# Side-chain replacements in a minibinder against an HxlR-type helix-turn-helix protein

The target was an HTH hxlR-type domain-containing protein, possibly a single domain of it, and the binder was a helical miniprotein of 79 residues.

Target sequence: MYQPKLEKDIRCPLEYGLTVFGGKWKSRVICVLNEKGTLRYSSIRKEMTNITDAVLATTLKELIADDMIQRQQYDEILPRVEYSLTAKGQSVVPILQHICQWAGAYHTVDNEHAMTQCQTCDYNN

Starting binder sequence: SDKEQVKRQKKKDPVWAKGWNEIDSTLKQIDKIEKKGKSKKNKKKVKKLKKRLSKLLDEYPDVFDVYMLIIIHGWGSDV

The predicted pose of the binder on its target:
């Protein structure tokens, strides 16, 4: 009798992909940066009003470690840091848009919350 | 080091120092209360502190950015 291994041995491309851009917060950071471009922490934080600073810090750390976003420092005296998608992060946007297209075909959202910036996203086109 | 650069900036700019200290104090208070548990009293205190934190984000966005940069990259990073 064979059972799949349950440990975090990432030998499956799907598991790697879900690790890198999956979950509630990572995908939302990617979408925010895709829509807004390069942002400093305080601006990302404002776009993600229901997140704590502890969770956002962890989310950004993980996205940087996976090369999904990059930071750019501008000041020499004290750091002024902005974040943007890498080419790797940008390559995920069509994948996320396909998830939105799939979800829209099977889950009808007919409330006021569906009128957020997700409705202005180009995922339907 | 990050600590030395923060200390120098606080000395140079008292308004920046005030922003830093208020952000630091507010975040530490939230962390302390959340470790105590989820009573109705503690939830109300945290809600007030989160409102204060939002005001600090609006008032001191540059200070907030530096504070969080150190958290994200660690105290040992040079800048």
């Amino acid at each position: 009798m064979y059972q799949p291994k349950l440990e975090k041995d990432i030998r499956c491309p799907l598991e790697y992909g879900l690790t890198v851009f999956g979950g509630k917060w990572k995908s939302r950071v990617i979408c925010v940066l895709n829509e807004k471009g390069t942002l400093r922490y305080s601006s990302i934080r404002k776009e993600m009003t229901n997140i704590t600073d502890a969770v956002l810090a962890t989310t950004l750390k993980e996205l940087i470690a996976d090369d999904m976003i990059q930071r750019q420092q501008y000041d020499e005296i004290l750091p002024r840091v902005e974040y943007s998608l890498t080419a790797k992060g940008q390559s995920v946007v069509p994948i996320l848009q396909h998830i939105c297209q799939w979800a829209g075909a099977y889950h009808t959202v007919d409330n006021e919350h569906a009128m957020t910036q997700c409705q202005t996203c180009d995922y339907n086109n | 080091s990050d600590k030395e650069q923060v200390k120098r900036q606080k000395k140079k700019d008292p308004v920046w120092a005030k922003g830093w200290n208020e952000i630091d104090s507010t975040l530490k208070q939230i962390d302390k209360i959340e470790k105590k548990g989820k009573s109705k009293k503690n939830k109300k205190k945290v809600k007030k502190l989160k409102k204060r934190l939002s005001k600090l984000l609006d008032e001191y966005p540059d200070v907030f950015d530096v504070y969080m940069l150190i958290i994200i990259h660690g105290w040992g990073s040079d800048v």

The target's site combined nonpolar surface (Y41, A57, L60, L78, P79 and V81) with basic residues (R40, R45, K46, K61 and R71), the acidic D53, and polar groups such as those of S42 and Y83. The starting binder, which served as the first baseline, met it mainly through helix 4.

Nothing was measured in a laboratory: all structures were predicted, and each effect was judged from the computed interface.

## 1. L69K + I72K

Predicted affinity was much lower with L69K + I72K. In the baseline, both residues supplied nonpolar contacts from helix 4, L69 against the target's P79 and V81, and I72 against its Y41, A57, L60 and K61. The new design could not be placed reliably, probably because lysines are costly to bury on nonpolar surface ringed by positive charge.

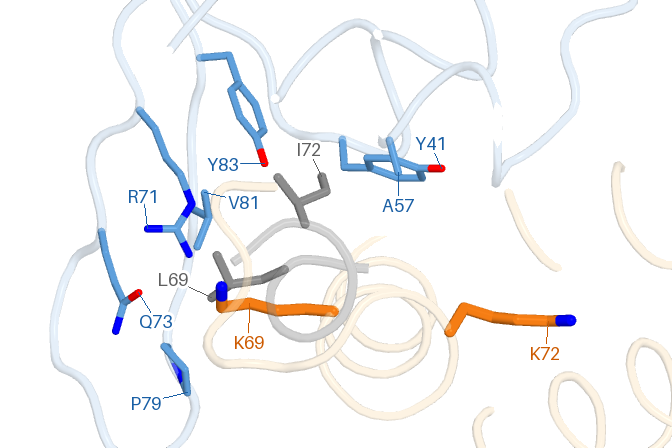
L69K + I72K near target Y41, A57, P79 and V81, with old side chains in gray, new ones in orange and target residues in blue. Throughout, dashed lines are the polar contacts of just the one model drawn; the discussion ignores those that don't recur across predictions.

## 2. Q5W + M68Y

Q5W + M68Y was predicted to be severely damaging. Binder Q5, in helix 1, had only grazed target I77 and L78, while M68, in helix 4, had rested against target Y41 and D53. No dependable binding mode emerged. A rigid ring may have fitted poorly where the flexible methionine lay, though the tryptophan could also have been responsible.

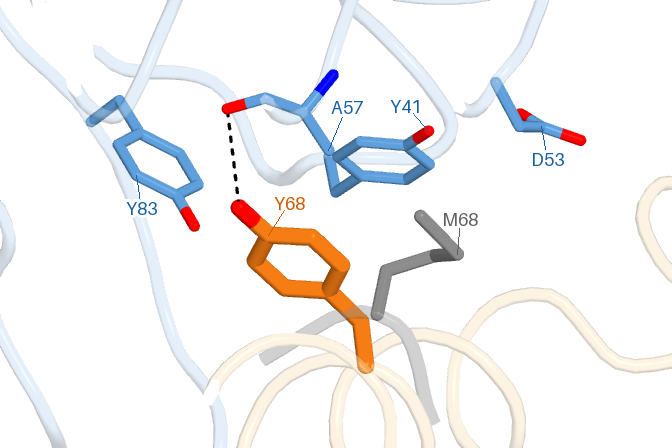
M68Y beside target Y41, D53, A57 and Y83.

## 3. V66A + I72G

With V66A + I72G, predicted affinity fell far below the baseline. Binder V66 had made only glancing contact with target P79, whereas I72 had covered the patch around target Y41 and A57. The modelled complex became uncertain. Glycine removes the side chain and tends to destabilize helices, a plausible cause that could not be separated from V66A.

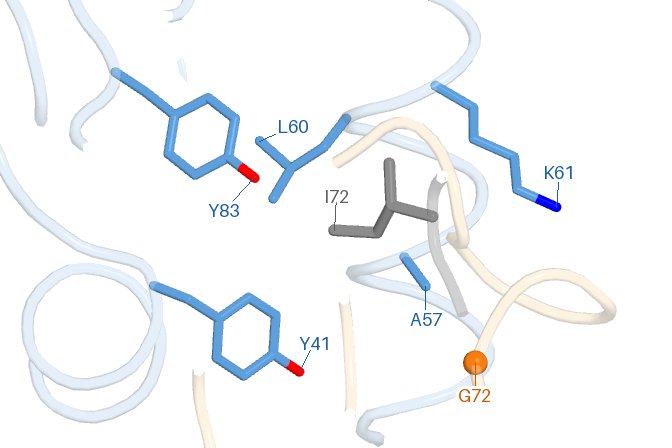
I72G, laid onto the earlier design's pose, with target Y41, A57, L60 and K61.

## 4. D65H + I72Y

The design carrying D65H + I72Y had sharply lower predicted affinity. Binder D65 had formed a salt bridge with target R40 and hydrogen bonds with target S42, including its backbone. Histidine lacks that negative charge, and tyrosine needs more room than isoleucine. Either replacement might explain why no trustworthy pose was found.

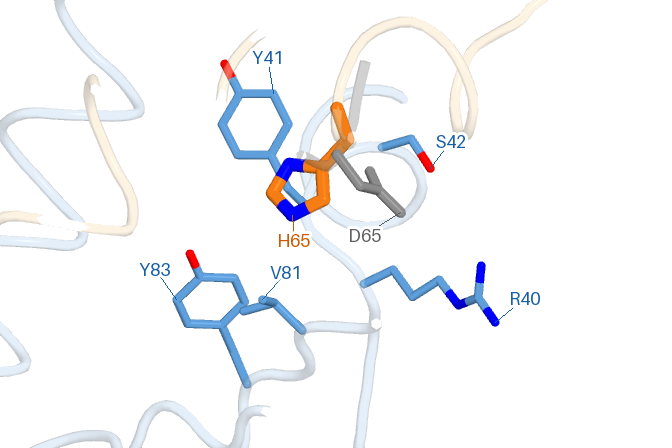
D65H among target R40, Y41 and S42.

## 5. L53H + F64H

L53H + F64H was predicted to be damaging. Binder L53, in helix 3, had scarcely reached target D53, while F64, in helix 4, had leaned on target Y41 and D53. Both histidines hydrogen-bonded to that aspartate, H64 kept the tyrosine contact, and binder H73 gained a bond to target Y83. The added bonds may not have repaid the cost of taking polar groups out of water.

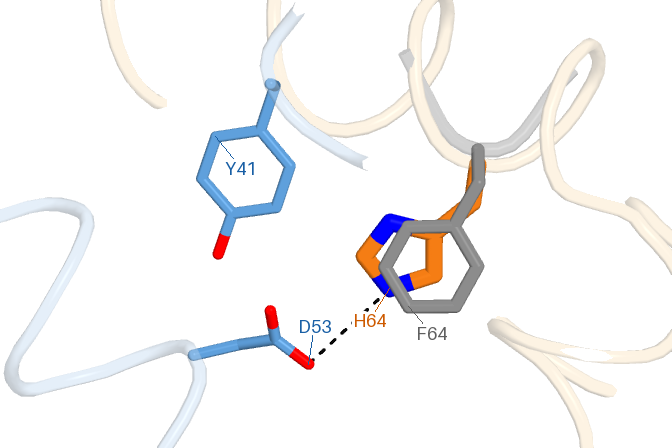
F64H next to target Y41 and D53.

## 6. L57K + M68I

Predicted affinity dropped steeply for L57K + M68I. From helix 3, binder L57 had nestled against target S42, R45 and K46, so a lysine there would probably meet like charges. The branched isoleucine may also have disturbed the packing near target Y41. Without a reliable model of the complex, neither idea could be checked.

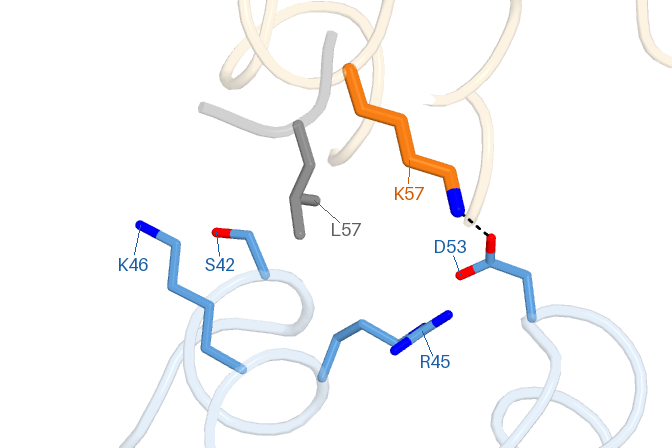
L57K with target S42, R45, K46 and D53.

## 7. D2Y + L27F

D2Y + L27F was predicted to be advantageous, and this design became the baseline. In helix 2, F27 lay against target D53, which the smaller leucine had hardly reached. Binder position 2 had no persistent contact before or after.

Elsewhere, binder Q5 gained a hydrogen bond to the backbone of target I77, S54 gained one to target R45, and I70 met target P79. Binder D58 lost its salt bridge to target K46, while M68 and I72 lost contact with target D53 and Y41, respectively. The benefit may have come from this broader resettling, and neither replacement could be credited alone.

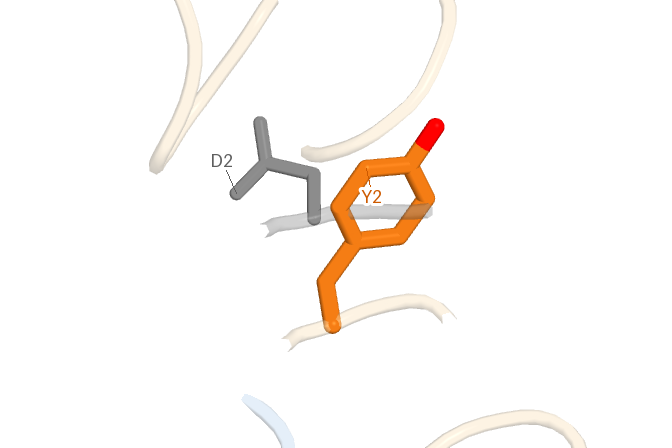
D2Y, with no target residue near enough to be drawn.

## 8. L57F + M68V

L57F + M68V gave much lower predicted affinity. Binder L57 had fitted against target S42, R45 and K46, and M68 against target Y41, but the new design had no well-defined placement. Both replacements were nonpolar, which suggested a problem of shape, perhaps a ring too broad for the leucine's space.

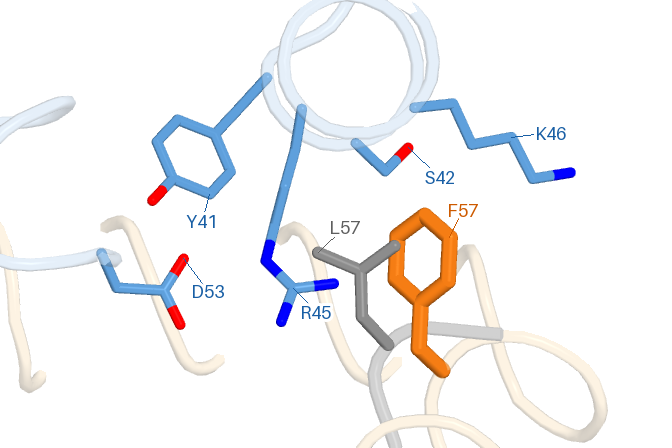
L57F near target Y41, S42, R45 and K46.

## 9. Q9I + H73L

Predicted affinity was higher with Q9I + H73L, and both replacements were carried forward. In helix 1, I9 kept the glutamine's contact with target L78, plausibly as a better match for that nonpolar side chain. In the baseline, binder H73 had touched target A57 and hydrogen-bonded to its backbone; L73 instead lay against target A57 and K61. Binder M68 also regained target D53. The share due to each replacement was unresolved.

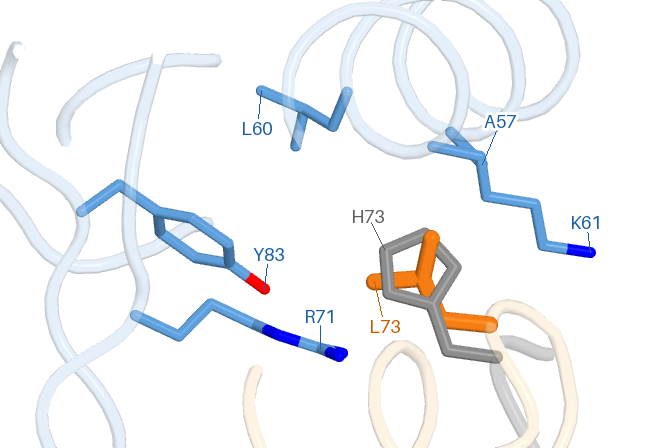
H73L among target A57, K61, R71 and Y83.

## 10. I9L + F64M

I9L + F64M lowered predicted affinity. Binder L9 still touched target L78, but M64 kept only target Y41, giving up the ring's contact with target D53. Binder I70 also left target P79. As with F64H, the result was consistent with a preference for phenylalanine's broad nonpolar face, although neither design changed that position alone.

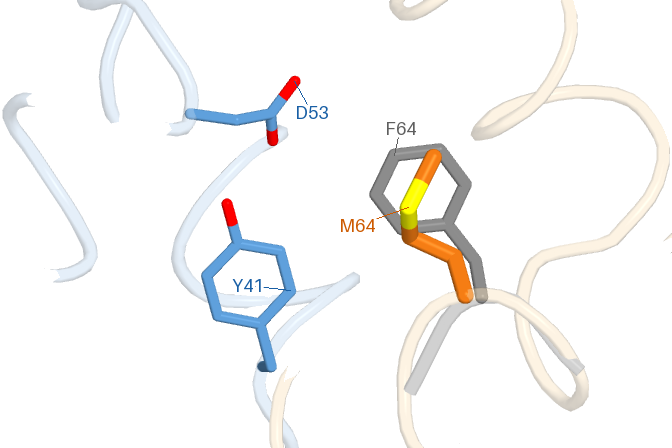
F64M beside target Y41 and D53.

## 11. M68V + W75D

M68V + W75D was predicted to be tolerated, with no clear change, so the baseline stayed. Binder V68 held on to target Y41 but not D53. In the loop after helix 4, W75 had covered target R71 and P79, and D75 formed a salt bridge with that arginine instead, perhaps offsetting the lost packing. Tolerance of M68V here pointed toward L57F as the likelier problem in design 8, though the backgrounds differed.

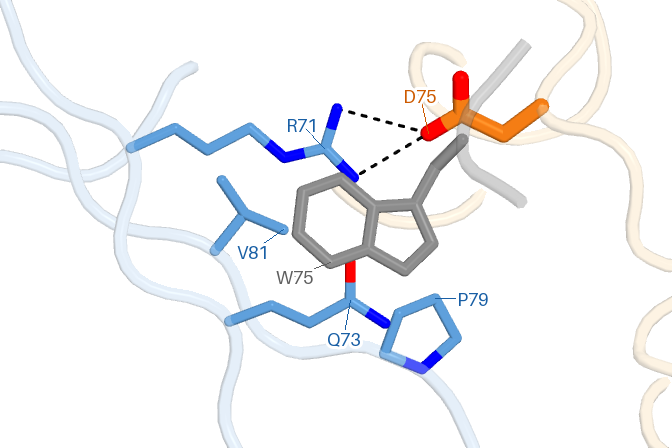
W75D with target R71, Q73, P79 and V81.

## 12. Y2I + L53K

For Y2I + L53K, predicted affinity was lower. In this baseline, binder Y2 rested on target P79, and isoleucine did too. Binder K53 made a salt bridge with target D53, which leucine had only brushed, yet S54 lost its bond to target R45 and I70 its contact with target P79. The new charge pair may have been worth less than the contacts that went missing.

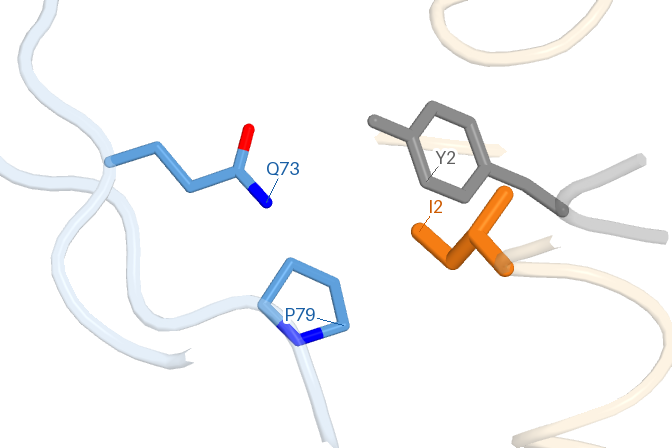
Y2I near target Q73 and P79.

## 13. F27Y + L73R

F27Y + L73R was predicted to be strongly damaging. Binder Y27 hydrogen-bonded to target D53 in place of phenylalanine's packing, while R73 gave up leucine's contacts with target A57 and K61 and sat close to target R71. Repulsion between the arginines was a likely contributor. Binder D65 added contact with target S42, but S54, F64 and I70 lost their respective links to target R45, D53 and P79.

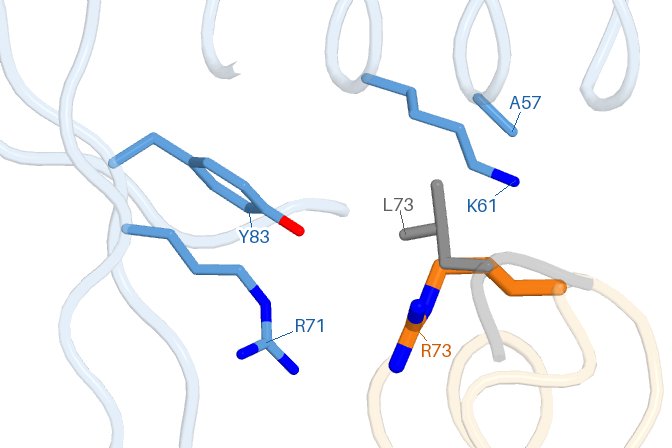
L73R with target A57, K61, R71 and Y83.

## 14. Y2T + D65Y + I72T

Predicted affinity was far lower for Y2T + D65Y + I72T. In the baseline, binder Y2 touched target P79, D65 bonded to target R40 and S42, and I72 made a backbone hydrogen bond with target K61. No convincing complex was predicted afterward. Losing the aspartate's polar network was one reasonable explanation, but either threonine could have contributed.

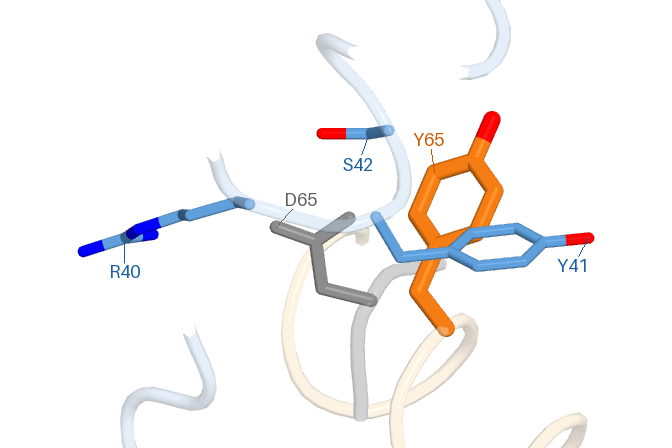
D65Y beside target R40, Y41 and S42.

## 15. I9L + D65G

I9L + D65G was predicted to be very damaging. Binder I9 had contacted target L78, and glycine left no side chain to engage target R40 and S42. The binder's placement became unreliable. Because I9L had been compatible with a defined pose in design 10, removal of D65 was the more probable cause.

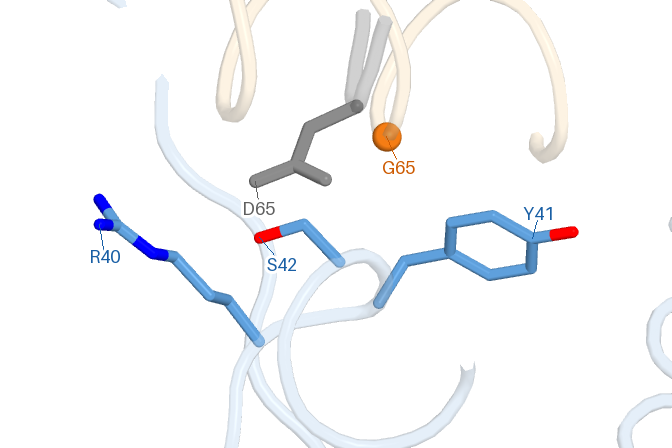
D65G near target R40, Y41 and S42.

## 16. I70W + W75F

I70W + W75F left predicted affinity about the same and was not carried forward. Binder I70 had touched target P79, and W75 target R71 and P79, but neither new ring made a lasting contact. Binder W16, L69 and L73 also lost contact with target L78, P79 and A57, respectively. New hydrogen bonds from binder Q5 to target Q73 and the backbone of target E76 may have compensated, though the contacts did not fully explain the result.

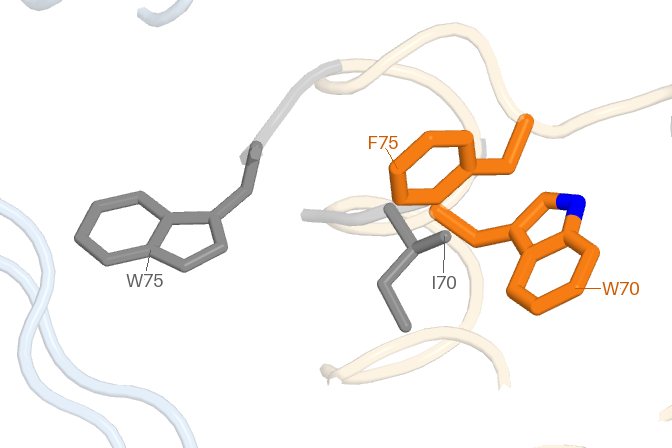
I70W + W75F, with the old binder laid onto the new pose and no target residue near enough to be drawn.

## 17. L73H + W75Y

L73H + W75Y was predicted to be roughly neutral, and the baseline was kept. Binder H73 traded leucine's contacts with target A57 and K61 for target R71 and Y83, hydrogen-bonding to the latter. Binder Y75 retained tryptophan's contact with target P79 and bonded to target R71 and Q73. Other gains, including binder I72 against target Y41, may have been balanced by lost packing at binder M68 and I70.

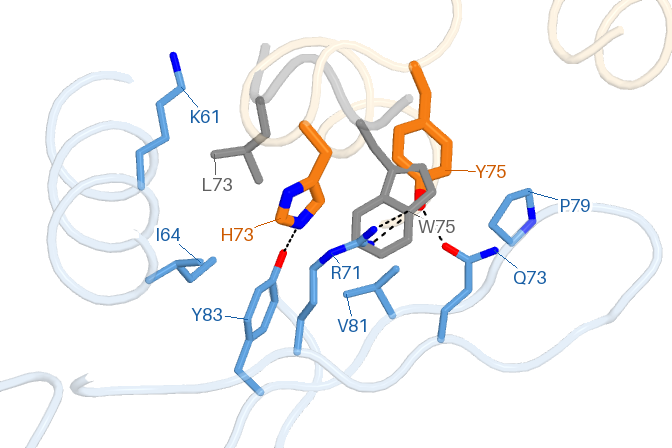
L73H + W75Y among target K61, R71, Q73, P79 and Y83.

## 18. K50N + I70K + L73H

K50N + I70K + L73H had higher predicted affinity and became the baseline. In helix 3, N50 touched target T52 as lysine had, while binder K70 gave up isoleucine's contact with target P79. Binder H73 exchanged leucine's packing for hydrogen bonds to target R71 and Y83. Binder I72 regained target Y41 and A57, and M68 lost target D53. Since L73H had brought no net gain alongside W75Y, the improvement may have depended on the combination.

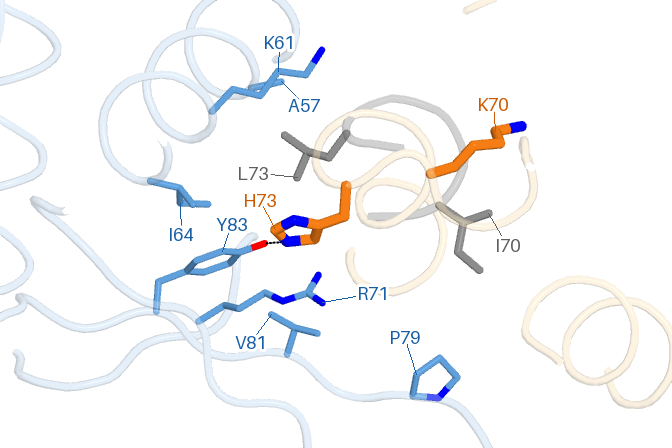
L73H + I70K with target A57, K61, R71, P79 and Y83.

## The resulting binder

Design 18 ranked best overall, with much higher predicted affinity than the start. It carried D2Y + Q9I + L27F + K50N + I70K, position 73 having returned to histidine.

Final binder sequence: SYKEQVKRIKKKDPVWAKGWNEIDSTFKQIDKIEKKGKSKKNKKKVKKLNKRLSKLLDEYPDVFDVYMLKIIHGWGSDV

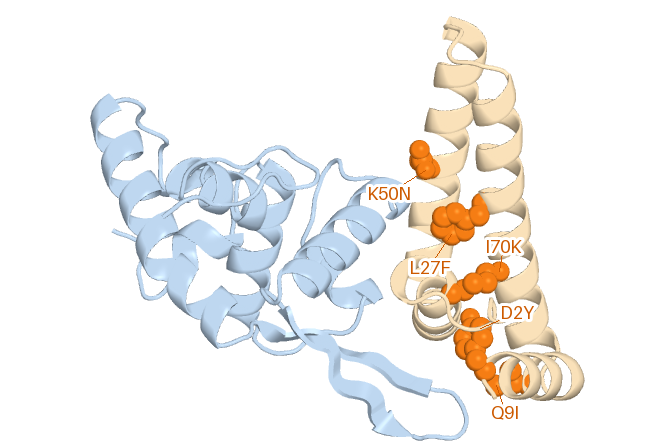
The whole final complex, with the target in pale blue, the binder in pale orange and side chains that differ from the start as orange spheres.

## What this target wants from a binder

The predictions favored an interface centered on binder helix 4, although every design changed several residues, so preferences at single positions remained inferences. The clearest was for aspartate at binder position 65, facing target R40 and S42, with binder D62 sharing the arginine. Around it, they favored nonpolar side chains of suitable shape: phenylalanine at 64 and isoleucine at 72 by target Y41, leucine at 69 on target P79 and V81, and, from helix 3, leucine at 57 against target R45 and K46. Binder position 68 accepted methionine or, in one setting, valine, and position 73 accepted histidine or leucine.

At the edges, the favored designs placed binder Y2 on target P79, I9 and W16 on target L78, and F27 on target D53. Binder positions 70 and 75 allowed varied chemistry, including charge.

The predictions argued against designs with positive charge at binder position 57, 69, 72 or 73, larger rings at 57 or 68, or the loss of D65 or I72. Designs that added hydrogen bonds or a salt bridge to target D53 also had lower predicted affinity, so a new polar contact was not by itself a sign of improvement.